Side-chain changes in an antibody Fv against a CopG ribbon-helix-helix protein

The binder covers a mostly helical surface on its target, a ribbon-helix-helix CopG domain-containing protein from Alphaproteobacteria. The patch runs along one helix, where acidic and hydrophobic side chains mingle, then crosses a short loop to the arginine-bearing start of the next helix. Every structure and binding effect described here comes from computation, and none has been measured.

Target sequence: MVSEKRLSKLQVLITETELATIDDWRFANRADSRSSAVRELIALGLKLAESSPEQADQVLTSLRKLSS

Starting Fv: VH: QVQLLESGGKLVKPGGSLRLSCAASGFTFSQHGMIWIRQAPGKGLEWISYISFVIYKSIYADSLMGRFTISRDNAKNSLYLQMNSLRTEDTAVYYCARGNFYSPNSEDYNLVTDHWGQGTLVTVSS VL: DIVMTQSPLSLPVTPGEPASISCRSSQSLLDEDGDTYLEWYLQKPGQSPQLLIYLGSYRFSGVPDRFSGSGSGTDFTLKISRVEAEDAGVYYCMQELNGTITFGGGTKVEIK

Predicted complex (target, then binder):
């Protein structure tokens, strides 16, 4: 199996609270780094969207209501 | 003024069980991971467990072999440690500590145990 | 588990003199983001531990600037440039890489 090199950077603005939640998840799930934790969280979201689209829509609707 | 106060430490016989409590105040308890650490008399510090604030997942030091359970009650601002099948080597002062992914400049993010309680003594002896 | 080894076990120091405490980890504490998961704590006699240094080199709020941390992925040093009487106690290094926590065995600093 050949791994693809990580040559791209993604920048997002997040709050201190959001970063704290990512780091809490990193530690509790034994991720090797903040970057790997972020990649795993992205993969979880995409997997949810792929395998359970209706549930993903419900969660996304709920998240969008909280953001206001 | 963050305050953490452990309670429940006492003398117990080997094979027994004990539940420790930690009362938290002075901060938003539900926004912090929490930690148990112990120190045997005259010995160093040993981590016991961590409980997440995001997913309420718990992790433990491998050496505890499933005998201890961490839990929290955010409505009561309380952290707990259930200890079962106690052994004489479990004799220690037990501290609760606040996890904090502290970043004074948003440039460094790690799990930091920035505040510790005063400890509660558990003695396991016949 | 990542083993943390401290030296010396005991360090008598004359007030006003420098002190240096070593900590070594059994594997690198540096991750792909350049973060070093190493902390230093002081436990004064009869007290709970208090945080001094995080991420290998940053001083926690309220910690005097005579304390400094440095090191590479497996070898770390805590320095006190000019020891004062209130610095007496046991110093612990700690790693928090990948969801585990281990402490070094401690270094007892005694003021002569």
């Amino acid at each position: 199996m050949v791994s693809e090199k990580r040559l791209s950077k993604l920048q997002v603005l997040i709050t201190e609270t959001e970063l704290a939640t990512i780091d809490d998840w990193r530690f509790a799930n034994r991720a090797d780094s903040r970057s790997s934790a972020v990649r795993e969280l992205i993969a979880l979201g995409l997997k949810l969207a792929e395998s359970s689209p209706e549930q993903a829509d419900q969660v996304l609707t709920s998240l969008r209501k909280l953001s206001s | 003024q963050v305050q953490l106060l452990e309670s429940g430490g006492k003398l117990v016989k080997p094979g027994g069980s004990l539940r420790l409590s930690c009362a938290a105040s002075g901060f938003t308890f539900s926004q912090h991971g929490m930690i148990w650490i112990r120190q045997a008399p005259g010995k160093g510090l040993e981590w016991i467990s961590y409980i997440s604030f995001v997913i309420y997942k718990s992790i433990y030091a491998d050496s505890l072999m499933g005998r201890f359970t961490i839990s929290r009650d955010n409505a009561k601002n309380s952290l707990y440690l259930q200890m079962n099948s106690l052994r004489t080597e479990d004799t220690a002062v037990y501290y609760c500590a606040r996890g904090n992914f502290y970043s004074p400049n948003s440039e460094d993010y790690n799990l930091v145990t920035d505040h510790w309680g005063q400890g509660t003594l558990v003695t396991v002896s016949s | 588990d990542i083993v943390m080894t401290q030296s010396p076990l005991s360090l008598p120091v004359t007030p006003g003199e420098p002190a240096s405490i070593s900590c070594r980890s059994s594997q690198s504490l540096l991750d792909e983001d350049g973060d070093t998961y190493l902390e230093w704590y002081l436990q004064k006699p009869g007290q709970s531990p208090q945080l001094l240094i995080y991420l290998g080199s940053y001083r926690f709020s309220g910690v005097p600037d005579r304390f400094s941390g440095s090191g590479s992925g497996t070898d770390f040093t805590l320095k006190i440039s000019r020891v004062e009487a209130e610095d007496a106690g046991v110093y612990y290094c700690m790693q928090e890489l990948n969801g585990t926590i281990t402490f070094g065995g401690g270094t007892k600093v005694e003021i002569k």

Numbering is sequential along each chain and follows no antibody scheme. Binder residues are always marked heavy or light, and unmarked residues belong to the target. Each candidate is built on and compared with the baseline, the best design so far.

1. Serine in place of heavy Gly33, leucine in place of heavy Tyr50 and tyrosine in place of heavy Phe101 together rank worse than the starting Fv. The new tyrosine keeps the packing on Ala20, Asp23 and Asp24 and adds a hydrogen bond to Asp24. However, Asp24 loses its hydrogen bonds from heavy Tyr50 and heavy Ser52 in CDR-H2. That may be a poor trade for a carboxylate, though no change is tested alone.

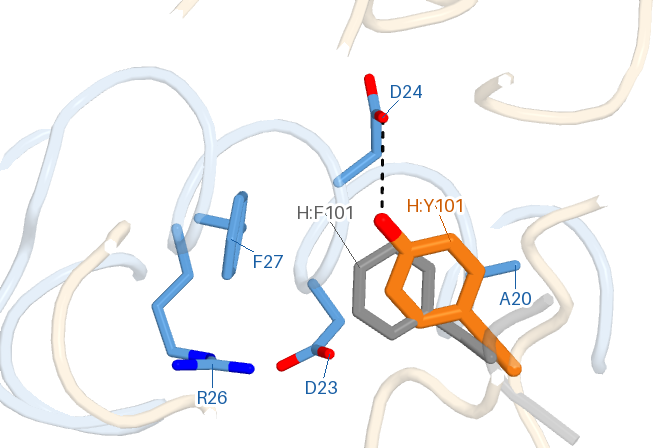
Tyrosine in place of heavy Phe101, with the old side chain gray, the new one orange and target residues, including Ala20, Asp23 and Asp24, blue. In every panel, a dashed line is a polar contact in that particular model; the discussion ignores those that don't recur across predictions.

2. Arginine in place of heavy Ser106 scores level with the baseline and is not kept. This CDR-H3 position gives up a hydrogen bond to Glu16 and only grazes Leu19, without pairing its new charge. Elsewhere, light Asp35 gains a salt bridge to Arg34.

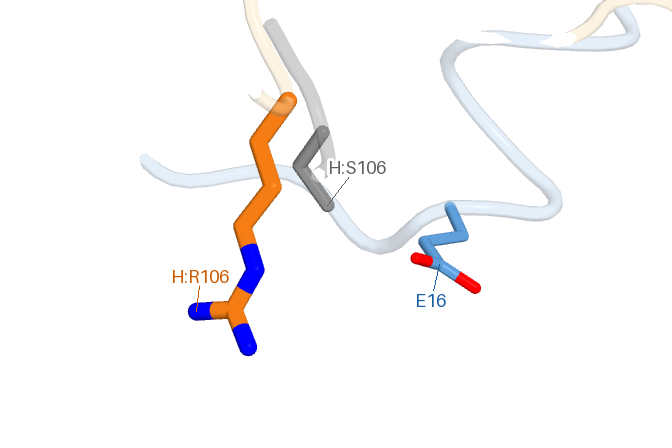
Arginine in place of heavy Ser106, shown with target Glu16.

3. Glutamate in place of light Asp31 ranks far worse. The aspartate, in CDR-L1, rests against Ser33, whereas the glutamate cannot be placed reliably in the model. Since the charge is the same, the extra methylene may be more than this spot accommodates.

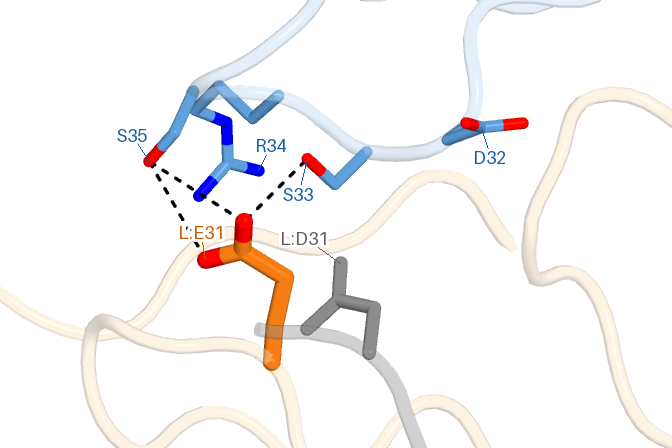
Glutamate in place of light Asp31, with target Asp32, Ser33, Arg34 and Ser35.

4. With arginine in place of heavy Phe101, histidine in place of light Asp35 and aspartate in place of light Tyr37, the candidate scores below the baseline. The arginine forms salt bridges with Glu16 and Asp23 but sits near the like charge of Arg34. Light Asp37 replaces packing on Arg26 with a salt bridge, and the histidine loses a faint contact with Arg34. The new ion pairs may not repay the loss of two aromatic rings, but the individual effects cannot be separated.

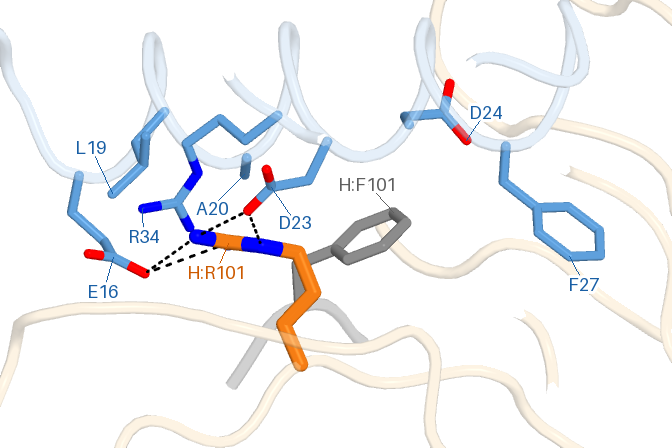
Arginine in place of heavy Phe101, with target residues including Glu16, Asp23 and Arg34.

5. Lysine in place of heavy Gly99 is predicted to be helpful, and the candidate becomes the baseline. Neither residue holds a contact with the target, so the benefit is probably indirect, through a reshaping of CDR-H3. Heavy Phe101 shifts from Asp23 and Asp24 to Glu16 and Leu19, while heavy Leu111 moves from Phe27 to Asp23.

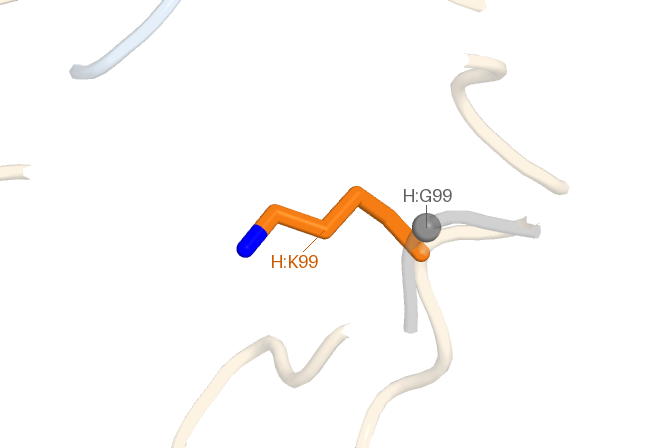
Lysine in place of heavy Gly99, with no target residue near enough to draw.

6. Threonine in place of heavy Asn110 leaves the ranking about the same and is set aside. Both small polar side chains merely brush Asp23 and Arg34 from CDR-H3. Light Asp35 loses its salt bridge to Arg34 at no evident cost.

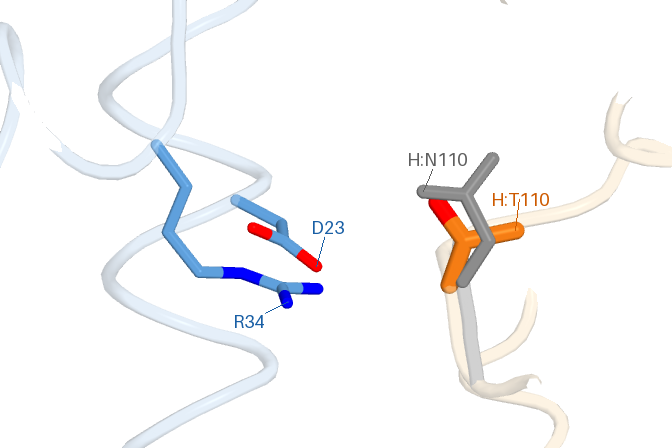
Threonine in place of heavy Asn110, beside target Asp23 and Arg34.

7. Arginine in place of light Asn98 scores above the baseline and is carried forward. The asparagine, in CDR-L3, only skims Arg26 and the loop from Arg30 to Asp32. The longer, positive arginine packs against Asp32 and forms a salt bridge with it, a likely source of the gain. Hydrogen bonds also appear from the heavy Tyr60 backbone to Arg30 and from heavy Asn110 to Arg26, while a backbone bond between light Glu96 and Arg26 goes.

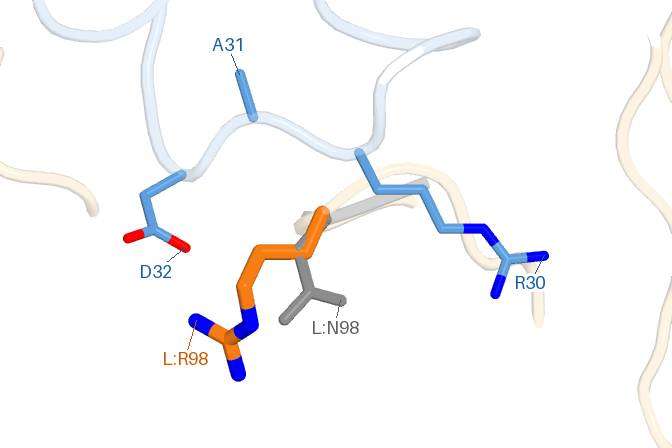
Arginine in place of light Asn98, with target Arg30, Ala31 and Asp32.

8. Aspartate in place of heavy Tyr56, leucine in place of heavy Phe101 and glutamine in place of light Glu96 rank better, and all three enter the baseline. The leucine keeps the hydrophobic contacts with Leu19 and Ala20 and no longer lies against charged Glu16. Heavy position 56 stays off the target, light position 96 still just reaches Phe27, and heavy Asn110 loses its bond to Arg26. Leucine plausibly suits this small nonpolar patch, but the credit belongs to the set.

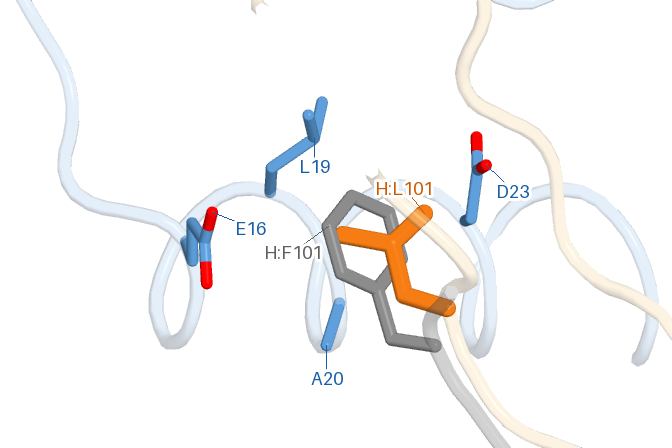
Leucine in place of heavy Phe101, with target Glu16, Leu19, Ala20 and Asp23.

9. Aspartate in place of heavy Asn105, threonine in place of heavy Asn110 and alanine in place of light Gly56 are predicted to be harmless, and the baseline stands. Only the threonine reaches the target, keeping a faint contact with Arg34 and dropping those with Asp23 and Arg26. Heavy Tyr109 exchanges packing on Arg34 for a backbone hydrogen bond to it and picks up Glu16.

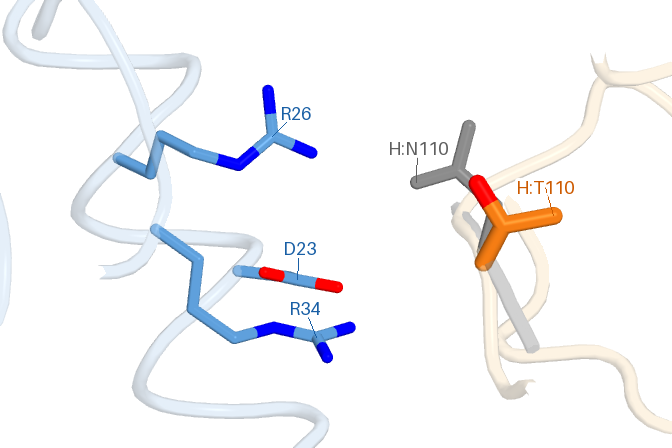
Threonine in place of heavy Asn110, with target Asp23, Arg26 and Arg34.

10. Aspartate in place of light Gly99 scores far below the baseline. The glycine's backbone hydrogen bond to Arg30 gives way to packing and a salt bridge with the same residue. Despite some new contacts elsewhere, CDR-H2 loses the packing of heavy Tyr50 on Ala28, the backbone bond of heavy Phe53 to Asp24 and the bond of heavy Lys57 to Asn29. Making room for a side chain in CDR-L3 may shift how the whole Fv sits.

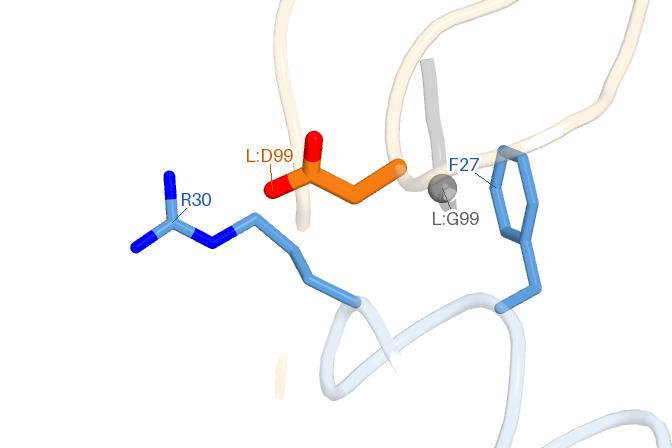
Aspartate in place of light Gly99, beside target Phe27 and Arg30.

11. Asparagine in place of light Tyr58 ranks alongside the baseline and is not adopted. This CDR-L2 position has no lasting contact with the target in either form.

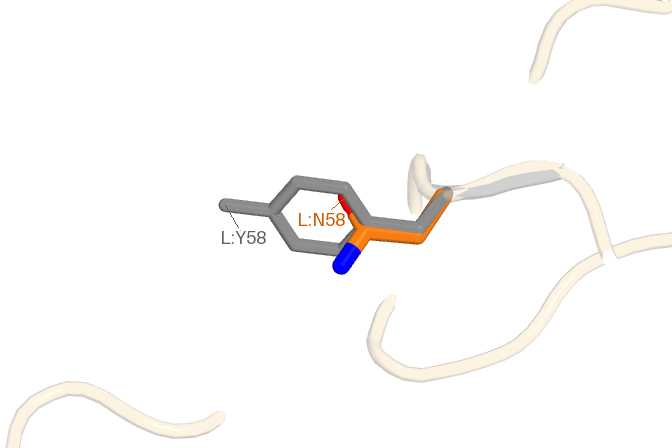
Asparagine in place of light Tyr58, with no target residue in drawing range.

12. Glycine in place of heavy Glu107, isoleucine in place of heavy Thr113 and valine in place of light Leu30 are together predicted to be harmful. None engages the target before or after. Even so, heavy Tyr50 leaves Ala28, and the backbone bonds from heavy Phe53 to Asp24 and heavy Tyr60 to Arg30 disappear. New contacts from heavy Leu111 and light Leu97 apparently do not compensate.

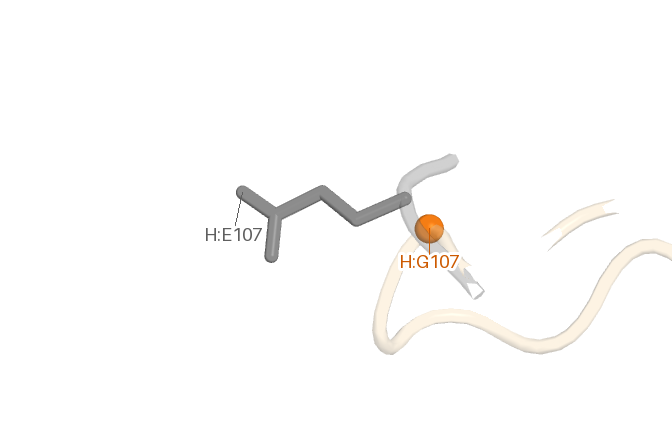
Glycine in place of heavy Glu107, with no target residue close enough to show.

13. Valine in place of light Leu29 makes no appreciable difference to the ranking, so the leucine stays. Neither hydrophobic side chain settles against the target from this part of CDR-L1.

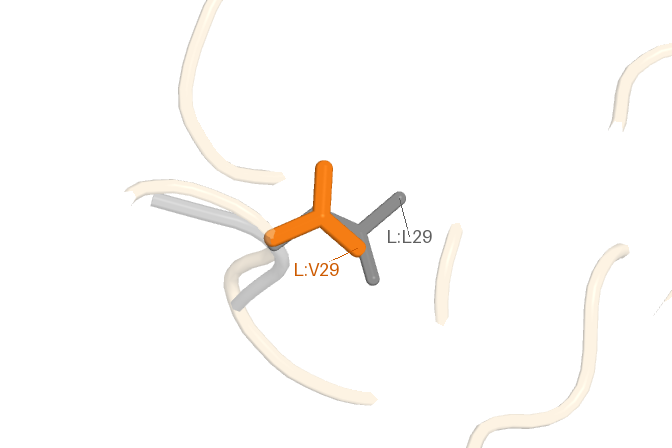
Valine in place of light Leu29, too far from the target for its residues to be drawn.

14. Isoleucine in place of heavy Thr113, now alone, ranks worse. This CDR-H3 position still makes no steady contact, yet heavy Tyr50, heavy Phe53 and heavy Tyr60 suffer the same losses as in candidate 12, and heavy Leu111 again gains Ala20 and Asp24. This change could therefore account for that earlier result. The threonine's hydroxyl or smaller size may help set the loop's shape.

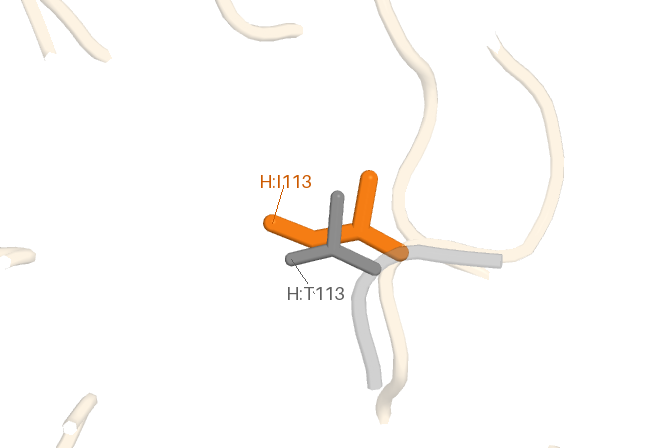
Isoleucine in place of heavy Thr113, with no target residue near enough to appear.

15. Threonine in place of heavy Ile55 scores about even with the baseline and is not retained. Packing on Trp25 is lost, as is that of heavy Lys57 on Ala28, which suggests that these CDR-H2 contacts contribute little.

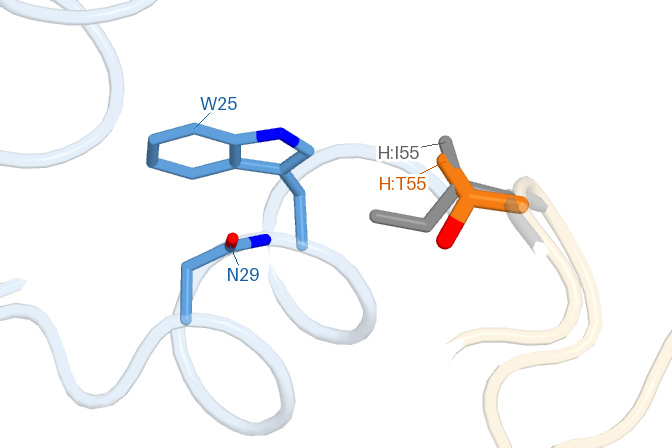
Threonine in place of heavy Ile55, with target Trp25 and Asn29.

16. Tyrosine in place of heavy Leu111 is predicted to be harmless, with no gain to carry forward. The leucine lies against Asp23 and Phe27, and the larger ring against Asp23 and Asp24. Heavy Tyr109 rearranges as in candidate 9, and light Asp35 loses its salt bridge. The exchanges seem to balance.

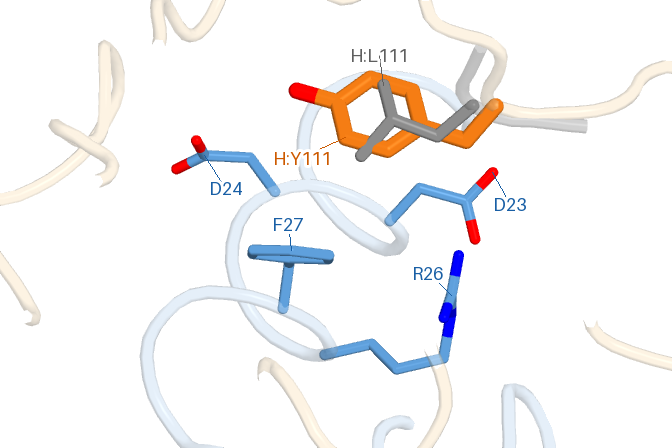
Tyrosine in place of heavy Leu111, with target Asp23, Asp24, Arg26 and Phe27.

17. Valine in place of heavy Ile55 ranks about the same, leaving the baseline unchanged. One carbon shorter, it only grazes Trp25, again suggesting that close packing there is dispensable.

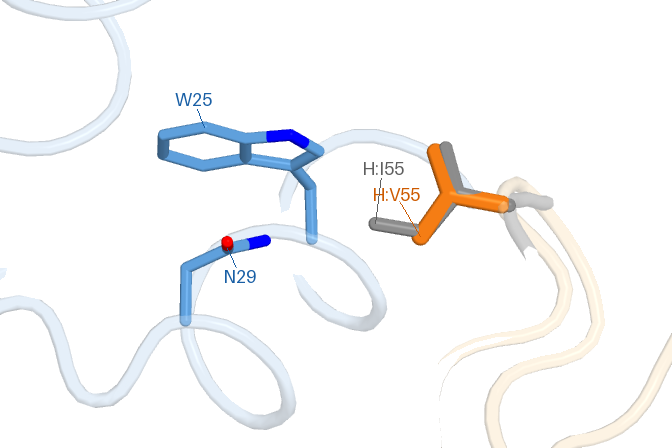
Valine in place of heavy Ile55, with target Trp25 and Asn29.

18. Glycine in place of heavy Ser106 scores on a par with the baseline and is not kept. In this baseline the serine has no stable target contact, and glycine adds none. Arg34 loses its packing with heavy Tyr109 and its salt bridge with light Asp35, without a clear penalty.

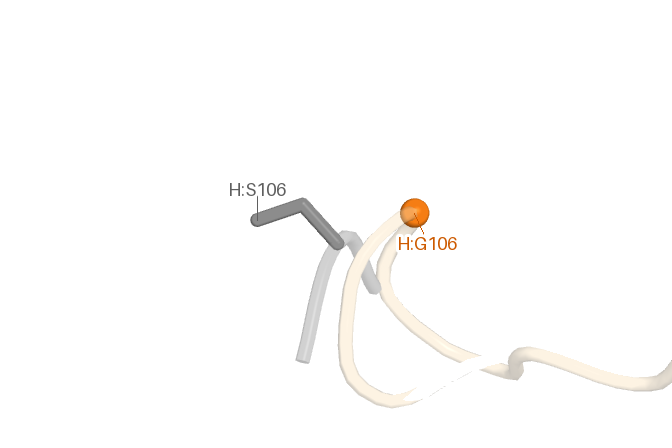
Glycine in place of heavy Ser106, with no target residue close enough to draw.

The best design overall is candidate 8, which ranks far better than the starting Fv and has a confidently predicted interface. It differs from the start by heavy Asp56, heavy Lys99, heavy Leu101, light Gln96 and light Arg98.

Final Fv: VH: QVQLLESGGKLVKPGGSLRLSCAASGFTFSQHGMIWIRQAPGKGLEWISYISFVIDKSIYADSLMGRFTISRDNAKNSLYLQMNSLRTEDTAVYYCARKNLYSPNSEDYNLVTDHWGQGTLVTVSS VL: DIVMTQSPLSLPVTPGEPASISCRSSQSLLDEDGDTYLEWYLQKPGQSPQLLIYLGSYRFSGVPDRFSGSGSGTDFTLKISRVEAEDAGVYYCMQQLRGTITFGGGTKVEIK

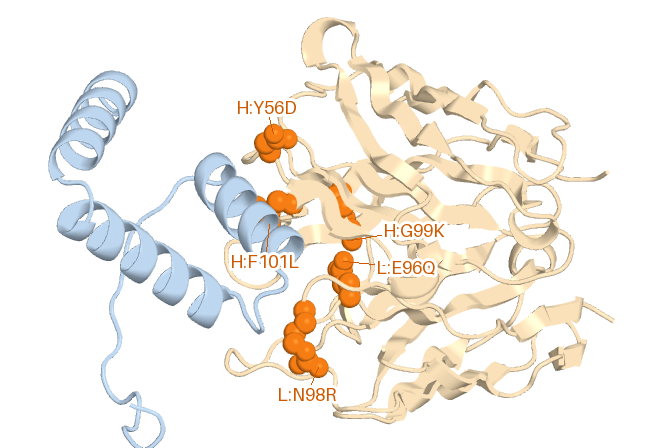
The final complex, with the target pale blue, the binder pale orange and side chains that differ from the start as orange spheres.

The predictions favor a binder that surrounds Asp24 with hydrogen bonds, from the hydroxyls of heavy Tyr50 and heavy Ser52 and the backbone of heavy Phe53 and heavy Val54. Nonpolar side chains cover the neighboring helix surface: heavy Leu101 on Leu19 and Ala20, and heavy Tyr50, heavy Ile59, heavy Leu111 and light Ile101 around Phe27.

Across the loop and the next helix, they favor matched charges, with arginine at light 98 for Asp32 and an acidic CDR-L1 facing Ser33, Arg34, Ser35 and Arg39. Size appears to matter too, since light 31 prefers aspartate to glutamate and light 99 prefers glycine to aspartate. Behind the interface, lysine at heavy 99 and threonine at heavy 113 are favored, while heavy 55, 106 and 110 tolerate the changes tried.

The predictions argue against changes that cost Asp24 its CDR-H2 hydrogen bonds, even from a distance, and against salt bridges gained at the expense of aromatic packing or the glycine beside Arg30.